# Mutating a minibinder against a Eubacteriales acetyltransferase family protein

The target was an acetyltransferase family protein from Eubacteriales.

Target sequence: MKFEIKHFSDLTSSEVYSIARVRANVFILEQNILDEEDLDGIDLDAYHVFLKDEDIIAYCRILKPGAAYKDASIGRVLVAKEHRKKGIAEKMMIEAVKFIFEEMNENSITISAQEYVSRLYESIGFVKIGEVYDEVGIPHIKMTLVK

Starting minibinder: MSIIERIEEALEEARYNGENYRLYVLMLFVLAGVEIDPEAFLSADTPEAMEAIAREALERLREMYARR

Computed backbone of the complex, before any changes:
Amino acid sequence: MKFEIKHFSDLTSSEVYSIARVRANVFILEQNILDEEDLDGIDLDAYHVFLKDEDIIAYCRILKPGAAYKDASIGRVLVAKEHRKKGIAEKMMIEAVKFIFEEMNENSITISAQEYVSRLYESIGFVKIGEVYDEVGIPHIKMTLVK
Amino acid sequence: MSIIERIEEALEEARYNGENYRLYVLMLFVLAGVEIDPEAFLSADTPEAMEAIAREALERLREMYARR
Repeated sequence: MKFEIKHFSDLTSSEVYSIARVRANVFILEQNILDEEDLDGIDLDAYHVFLKDEDIIAYCRILKPGAAYKDASIGRVLVAKEHRKKGIAEKMMIEAVKFIFEEMNENSITISAQEYVSRLYESIGFVKIGEVYDEVGIPHIKMTLVK
Repeated sequence: MSIIERIEEALEEARYNGENYRLYVLMLFVLAGVEIDPEAFLSADTPEAMEAIAREALERLREMYARR
């Protein structure tokens, strides 16, 4: 299973189209997140992580320090509905963390995790900070991972 | 900032800076749920041709938002 990690400037047009489609299907259509809340204007200077089997079946977005938090961050974590519950999200997050620490040479990561998935992130080493809060109508909790 | 404003800003940048911004505009349209022919948009020969395709997609997006 080979995840690709590319800065926006290195994405092919086919990859950009496929990433946009899968994000819209999962976050906007399936989870009823408003499109203007998903479209935060920072995709152009982000790294896009994806697993492709003809179509994109898993995706997340890596943000540089300063984009969302002082730390680097990971968000937009998704697995296509028919591929869920197979450990793909965990493997993808491990690859994203490795990229942040090893290729971006960062020392810490902060995420805003959907609460129901937080145990997955804890198993990778993320630690919860603060209280549960509402983000886009879904309970979230901030979590950090330090190298 | 609204998605329409983001697309308009990115489209203005794509007029002068081309490759990455044109691809970013495509991403924004697809995320917003507006159908756009990616080959036609990306291969448009002039800024005016690119903008004509984008203007048509923007009009559809404005109509979608008017129904919300």

All structures and changes in binding described here were predicted by a computational model, not measured.

## Step 1: Y21S and L42F

Binder Tyr21 rested against target Leu44, while binder Leu42 grazed target Ser13. The double mutant underperformed the starting design in silico by a wide margin and had no reliable pose. Serine may have left Leu44 uncovered, though the bulkier phenylalanine could also have interfered.

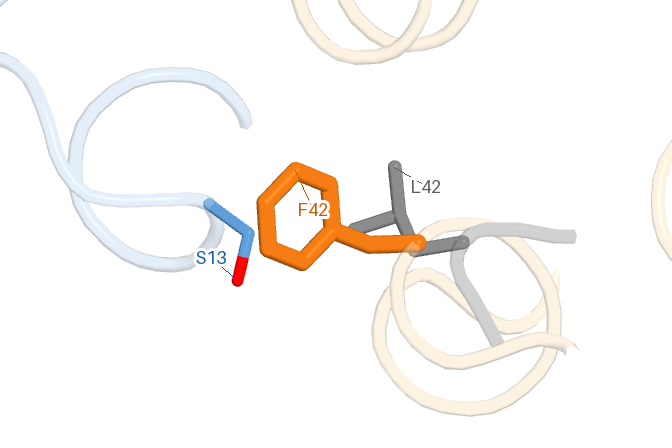
L42F beside target Ser13, with the old side chain in gray, the new one in orange and target residues in blue. Dashes in these pictures mark polar contacts in a single prediction; only those that persist from model to model count as bonds in the text.

## Step 2: V30M and L31W

Binder Val30 touched target Tyr17, Ala20 and Arg21, and binder Leu31 touched Ala20, Arg23 and Leu39. This pair underperformed the start in silico. In a shifted pose, Met30 had no stable partner and Trp31 lay against target Ile28, while binder Ile3 and Arg6 lost contacts with target Leu39. The larger side chains may not have fitted the original arrangement.

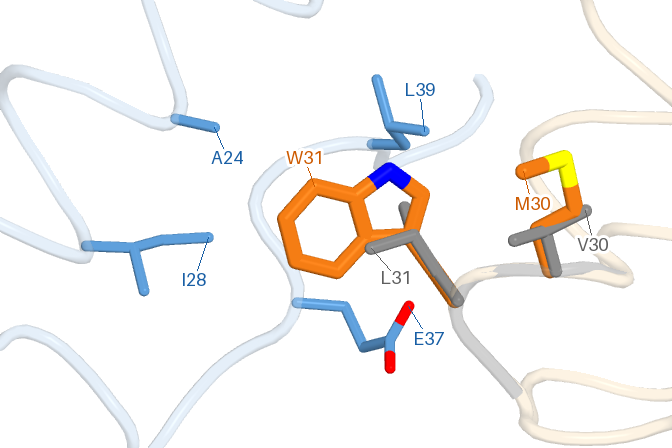
V30M and L31W near target Ile28, Glu37 and Leu39.

## Step 3: N20V and R68A

Binder Asn20 sat against target Ser9, and binder Arg68 formed a salt bridge with target Asp35. In silico, the variant greatly underperformed the start, with its placement uncertain. Valine cannot make side-chain hydrogen bonds and alanine has no charge, so either loss could have mattered.

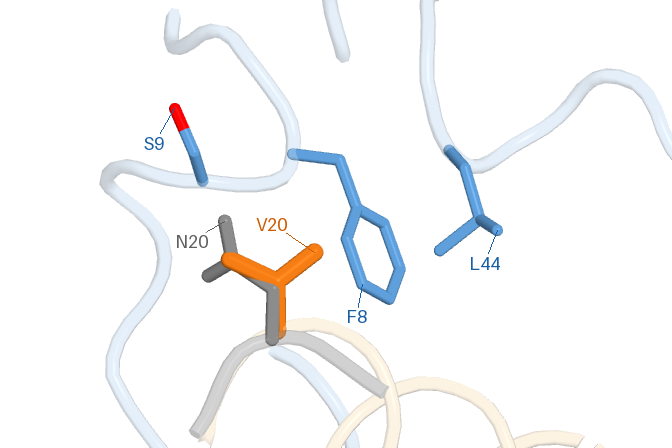
N20V near target Phe8, Ser9 and Leu44.

## Step 4: E19Q and L31R

Binder Glu19 had no steady partner, and binder Leu31 lay against target Ala20, Arg23 and Leu39. The variant outperformed the start in silico and became the current lead, carrying both mutations forward.

Gln19 brushed target Ser13, while Arg31 kept contact with Leu39 and formed a salt bridge with target Glu37. The pose shifted, letting binder Asn20 hydrogen-bond to the backbone of target Phe8 and Leu11, although binder Ile3 left Leu39. Arginine plausibly suited this acidic loop by combining a nonpolar stem with a positive tip, but removing Glu19's charge may also have helped.

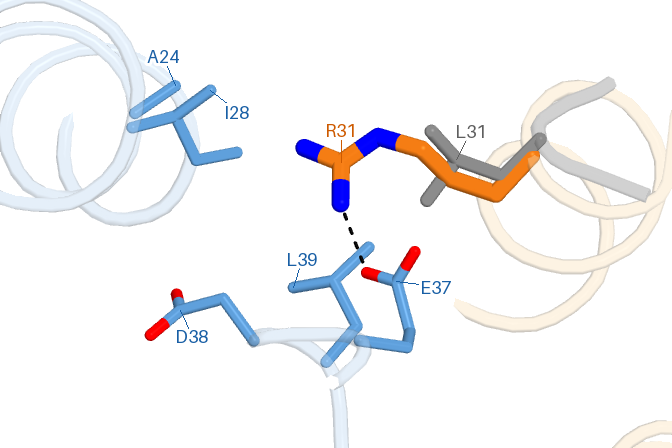
L31R near target Glu37, Asp38 and Leu39.

## Step 5: E13D and Y24N

Binder Glu13 touched target Leu44. Binder Tyr24 nestled among target Phe8, Leu39, Gly41, Asp43 and Leu44, hydrogen-bonding to Asp43 and the backbone of Asp40 and Gly41. The mutant heavily underperformed the current lead in silico and found no dependable pose. Asparagine was probably too short to replace tyrosine's ring and hydroxyl.

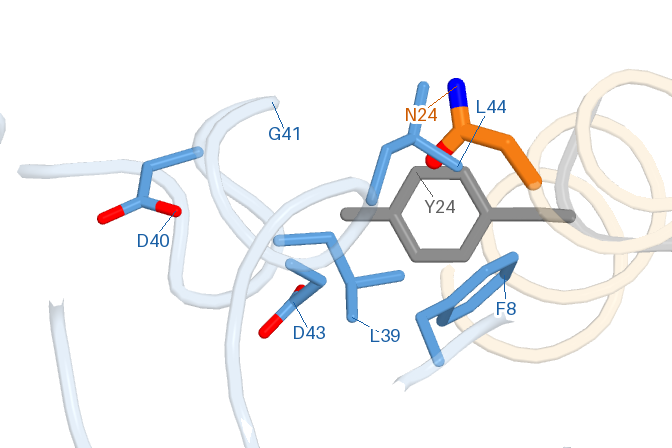
Y24N amid target Phe8, Leu39, Gly41, Asp43 and Leu44.

## Step 6: N20Y and Y21M

Binder Asn20 hydrogen-bonded to the backbone of target Phe8 and Leu11, and binder Tyr21 covered Phe8, Ser9 and Leu44. Together the mutations underperformed badly in silico, leaving the binding mode unresolved. A ring may have been too bulky where the small amide met the backbone, and methionine lacked Tyr21's flat face.

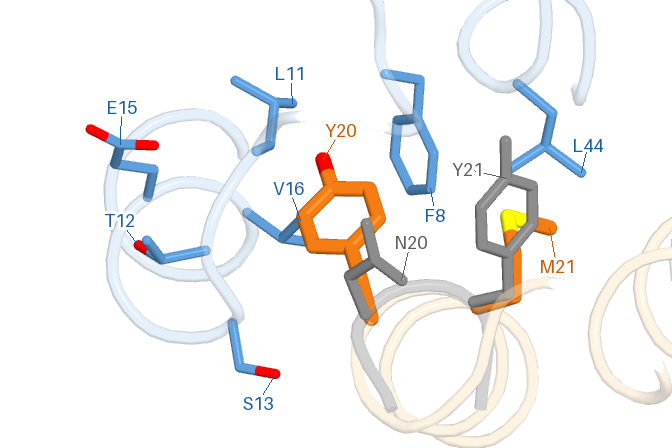
N20Y and Y21M near target Phe8, Leu11 and Leu44.

## Step 7: E13D and L23D

Binder Glu13 contacted target Leu44, and binder Leu23 leaned on target Ser13 and Val16. The result was severe underperformance in silico, with no convincing complex. Placing a charge against Val16 was probably costly, though the shortening at position 13 could have contributed.

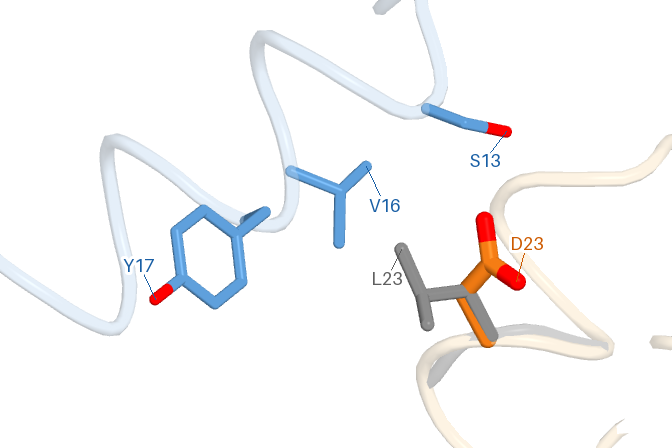
L23D facing target Ser13, Val16 and Tyr17.

## Step 8: Q19Y and N20Q

Binder Gln19 skimmed target Ser13, while binder Asn20 bonded to the backbone of target Phe8 and Leu11. This variant underperformed the current lead sharply in silico and could not be placed reliably. Glutamine kept the amide, but its extra length may have spoiled the geometry, or Tyr19 may have crowded the site.

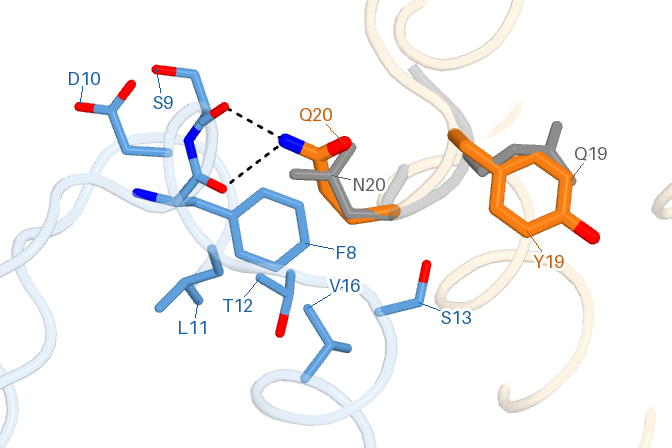
Q19Y and N20Q near target Phe8, Leu11 and Ser13.

## Step 9: L28V and Y65R

Binder Leu28 rested on target Leu39, and binder Tyr65 by then had no steady partner. In silico the pair outperformed the current lead, and both mutations were kept in the new lead.

Val28 only grazed Leu39, and Arg65 made no lasting contact. Binder Arg6 traded target Leu39 and Asp40 for Gly41 and Ile42, and binder Ala10 met target Leu44. The mutated residues' own contacts did not explain the gain. Valine may have let the first helix settle differently, or the added positive charge may have suited the acidic target.

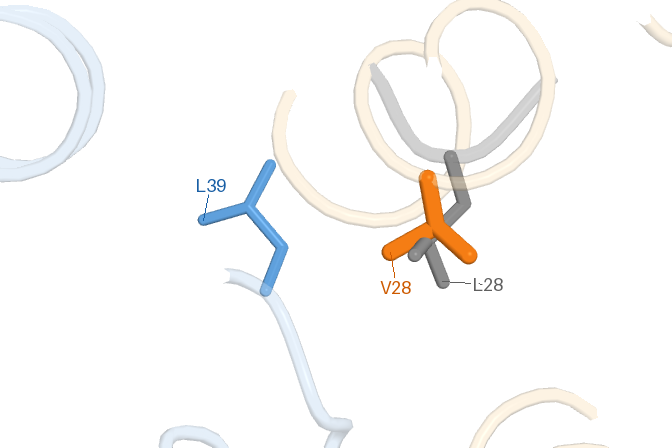
L28V beside target Leu39.

## Step 10: R6L and Q19S

Binder Arg6 lay along target Gly41 and Ile42, and binder Gln19 lightly touched target Ser13. The mutant underperformed the current lead by a large margin in silico. Ser19 gained a hydrogen bond to Ser13, but Leu6 retained only Gly41. Losing arginine's reach and charge near an acidic loop may have outweighed the new bond.

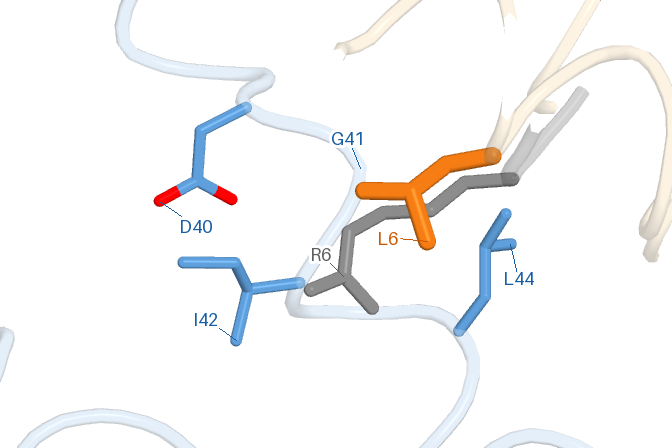
R6L near target Asp40, Gly41 and Ile42.

## Step 11: Y21M and Y24V

Both binder tyrosines contacted target Phe8 and Leu44, and Tyr24 also reached Val16 and bonded to Gly41 and Asp43. Replacing them caused steep underperformance in silico, with no settled pose. Hydrophobicity alone apparently could not substitute for the rings and their hydroxyls.

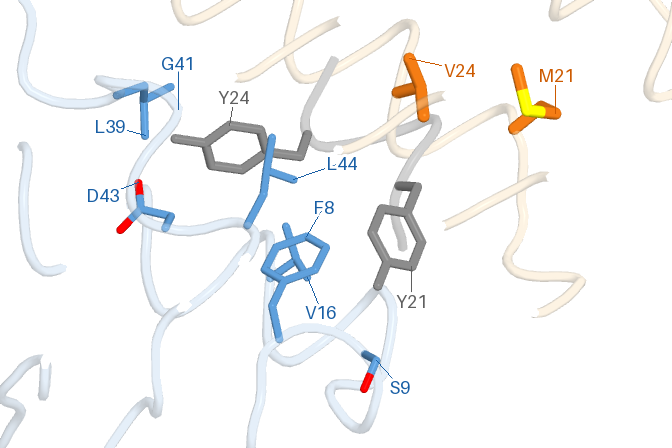
Y21M and Y24V around target Phe8, Asp43 and Leu44.

## Step 12: A10L and Y24N

Binder Ala10 touched target Leu44, next to binder Tyr24's site between target Phe8 and Asp43. The variant greatly underperformed in silico, and its orientation was uncertain. Y24N, shared with step 5, was the likelier cause, although leucine might have crowded Leu44.

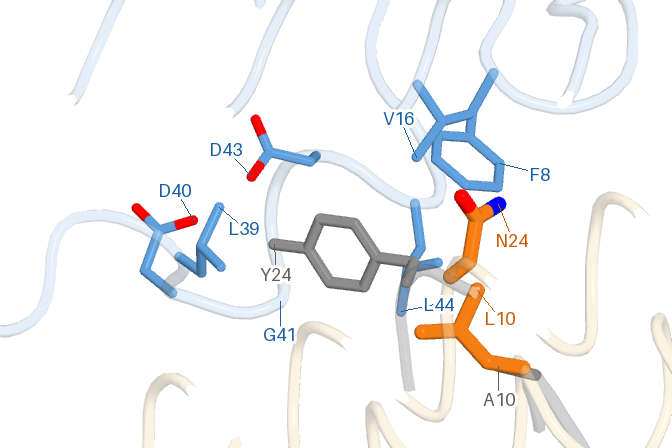
A10L and Y24N near target Phe8, Asp43 and Leu44.

## Step 13: L23Y and Y24K

Binder Leu23 and Tyr24 both touched target Val16, with Tyr24 extending to Asp43. In silico this combination heavily underperformed the current lead and gave no credible pose. Lysine could in principle pair with Asp43, but probably filled the space beside target Phe8 poorly, and Tyr23 may have been too large.

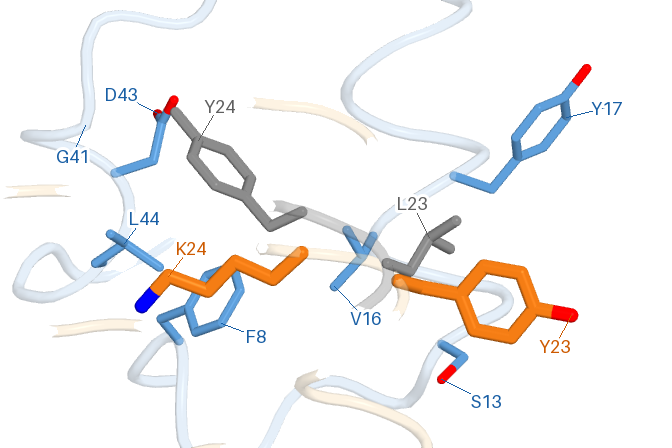
L23Y and Y24K near target Phe8, Val16 and Asp43.

## Step 14: Y24Q and V28M

Binder Tyr24 hydrogen-bonded to target Gly41 and Asp43, while binder Val28 brushed target Leu39. These mutations underperformed severely in silico, and no firm arrangement emerged. Glutamine offered hydrogen bonding without an aromatic surface, and methionine restored bulk at position 28. Either might have hurt.

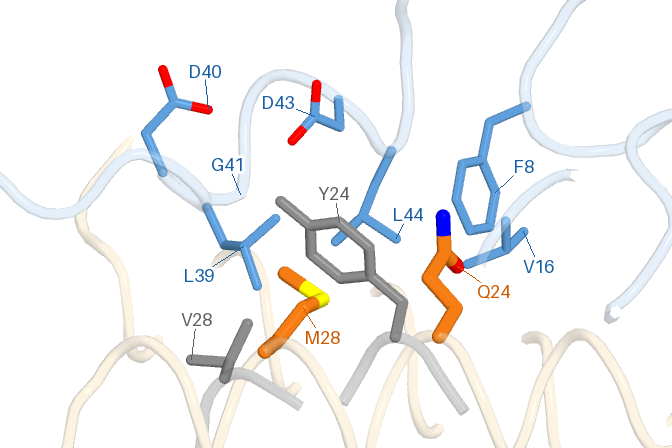
Y24Q and V28M near target Leu39, Gly41 and Asp43.

## Step 15: N20K and Y24E

Binder Asn20 bonded to the backbone of target Phe8 and Leu11, and binder Tyr24 to target Gly41 and Asp43. The charged replacements underperformed drastically in silico, without a trustworthy pose. Glutamate probably repelled Asp43, while lysine could not mimic asparagine's compact amide.

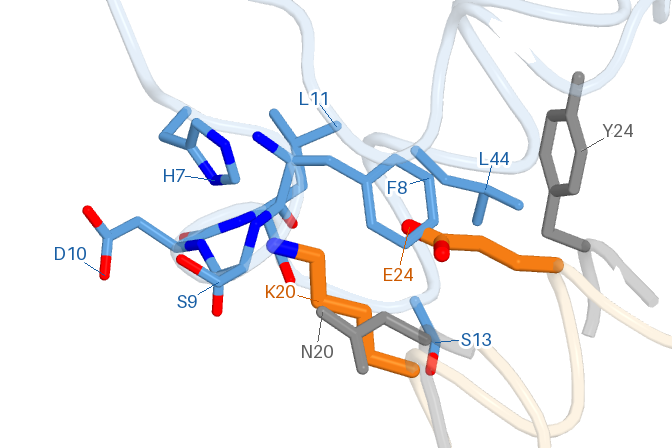
N20K and Y24E near target Phe8, Leu11 and Leu44.

## Step 16: R6F and Y21I

Binder Arg6 contacted target Gly41 and Ile42, and binder Tyr21 covered Phe8, Ser9 and Leu44. The variant underperformed the current lead substantially in silico. Phe6 touched Gly41 and Leu44, but Ile21 barely reached Phe8 and Leu44, and binder Asn20 lost its bond to Phe8. Isoleucine probably supported this patch less well than a ring.

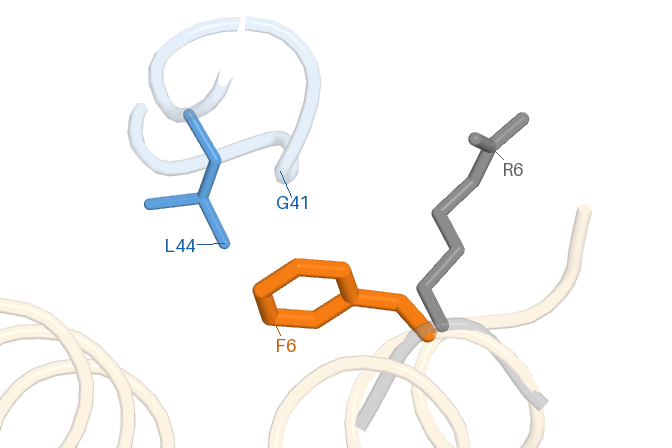
R6F beside target Gly41 and Leu44.

## Step 17: Y21F and Y24V

Binder Tyr21 and Tyr24 shared target Phe8 and Leu44, with Tyr24 also bonding to Asp43. Underperformance in silico was large, and the binder's position was unresolved. Since phenylalanine preserved the ring at position 21, suspicion fell mainly on the small Val24.

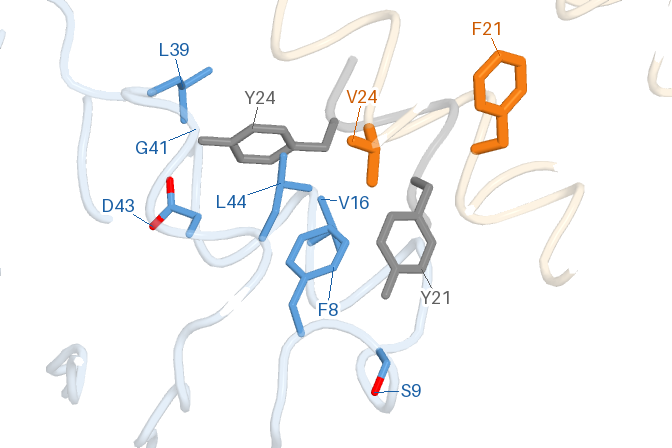
Y21F and Y24V around target Phe8, Asp43 and Leu44.

## Step 18: Y24E and R31L

Binder Tyr24 bonded to target Asp43, and binder Arg31 formed a salt bridge with target Glu37. In silico the pair underperformed by a wide margin, yielding no reliable complex. Leu31 had been compatible with a pose in the starting design, which pointed to glutamate beside Asp43 as the greater problem.

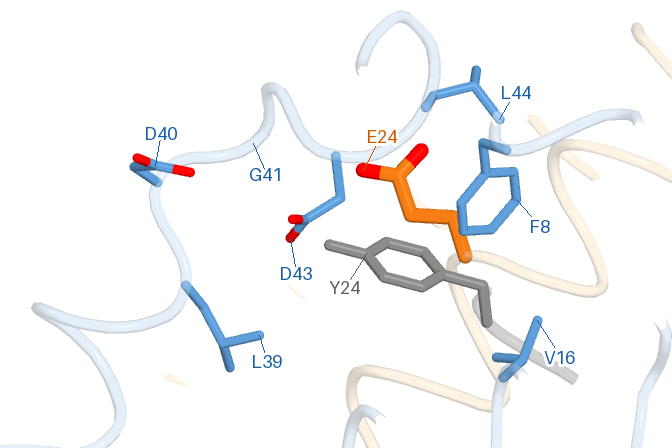
Y24E amid target Phe8, Asp40, Asp43 and Leu44.

## Step 19: R6Y and Y21I

Binder Arg6 ran along target Gly41 and Ile42, while binder Tyr21 lay over Phe8, Ser9 and Leu44. The mutant greatly underperformed the current lead in silico. Tyr6 kept arginine's contacts, but Ile21 only skimmed Phe8 and Leu44, and binder Asn20 again lost its bond to Phe8. This implicated Y21I, although both variants carrying it also lacked Arg6's charge.

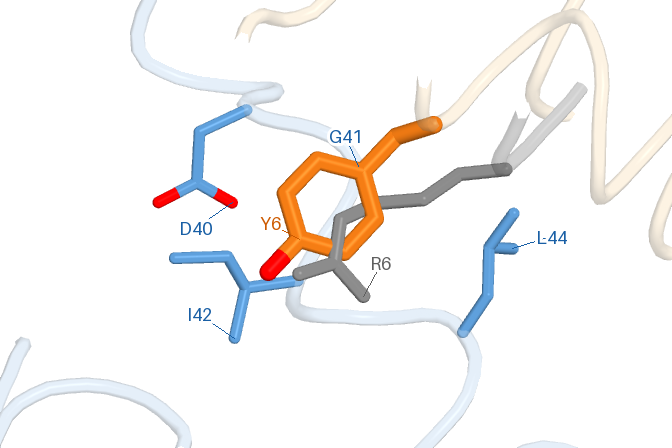
R6Y near target Gly41, Ile42 and Leu44.

## What the predictions favored

The best design came from step 9 and carried E19Q, L28V, L31R and Y65R. It far outperformed the start in silico, with a confidently predicted interface.

Final minibinder: MSIIERIEEALEEARYNGQNYRLYVLMVFVRAGVEIDPEAFLSADTPEAMEAIAREALERLREMRARR

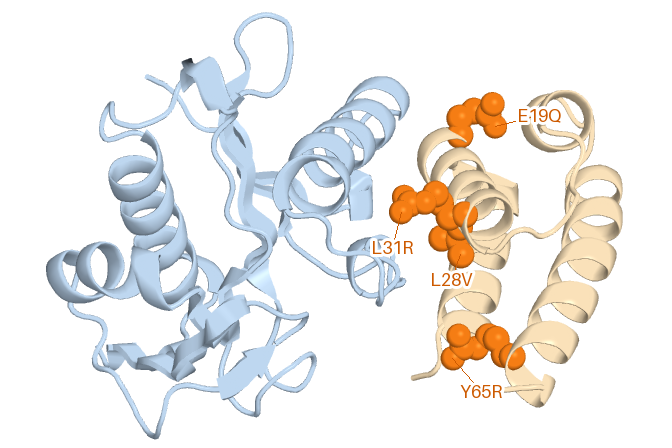
The final complex, with the target in pale blue, the binder in pale orange and side chains that differ from the start as orange spheres.

Mutations always came in pairs, so preferences at single positions remained inferences. The predictions favored an interface centered on the binder's second helix. Tyr24 supplied a ring for target Phe8, Val16 and Leu44 and hydrogen bonds to Gly41 and Asp43, and every variant replacing it lost a reliable pose. Beside it, the preferred side chains were an aromatic at 21 over Phe8 and Leu44, a short amide at 20 for the Phe8 and Leu11 backbone, and a medium-sized hydrophobe at 23 against Val16.

Toward the edges, the predictions favored arginine at binder position 31 to pair with target Glu37 and arginine at 6 along Gly41 and Ile42, while binder Ile3, Ala10 and Met27 added contacts with target Asp40, Leu44 and Ala20, respectively. They argued against shrinking either central tyrosine, adding bulk at 20, introducing acids at 23 or 24, and trading either interface arginine for a hydrophobic residue.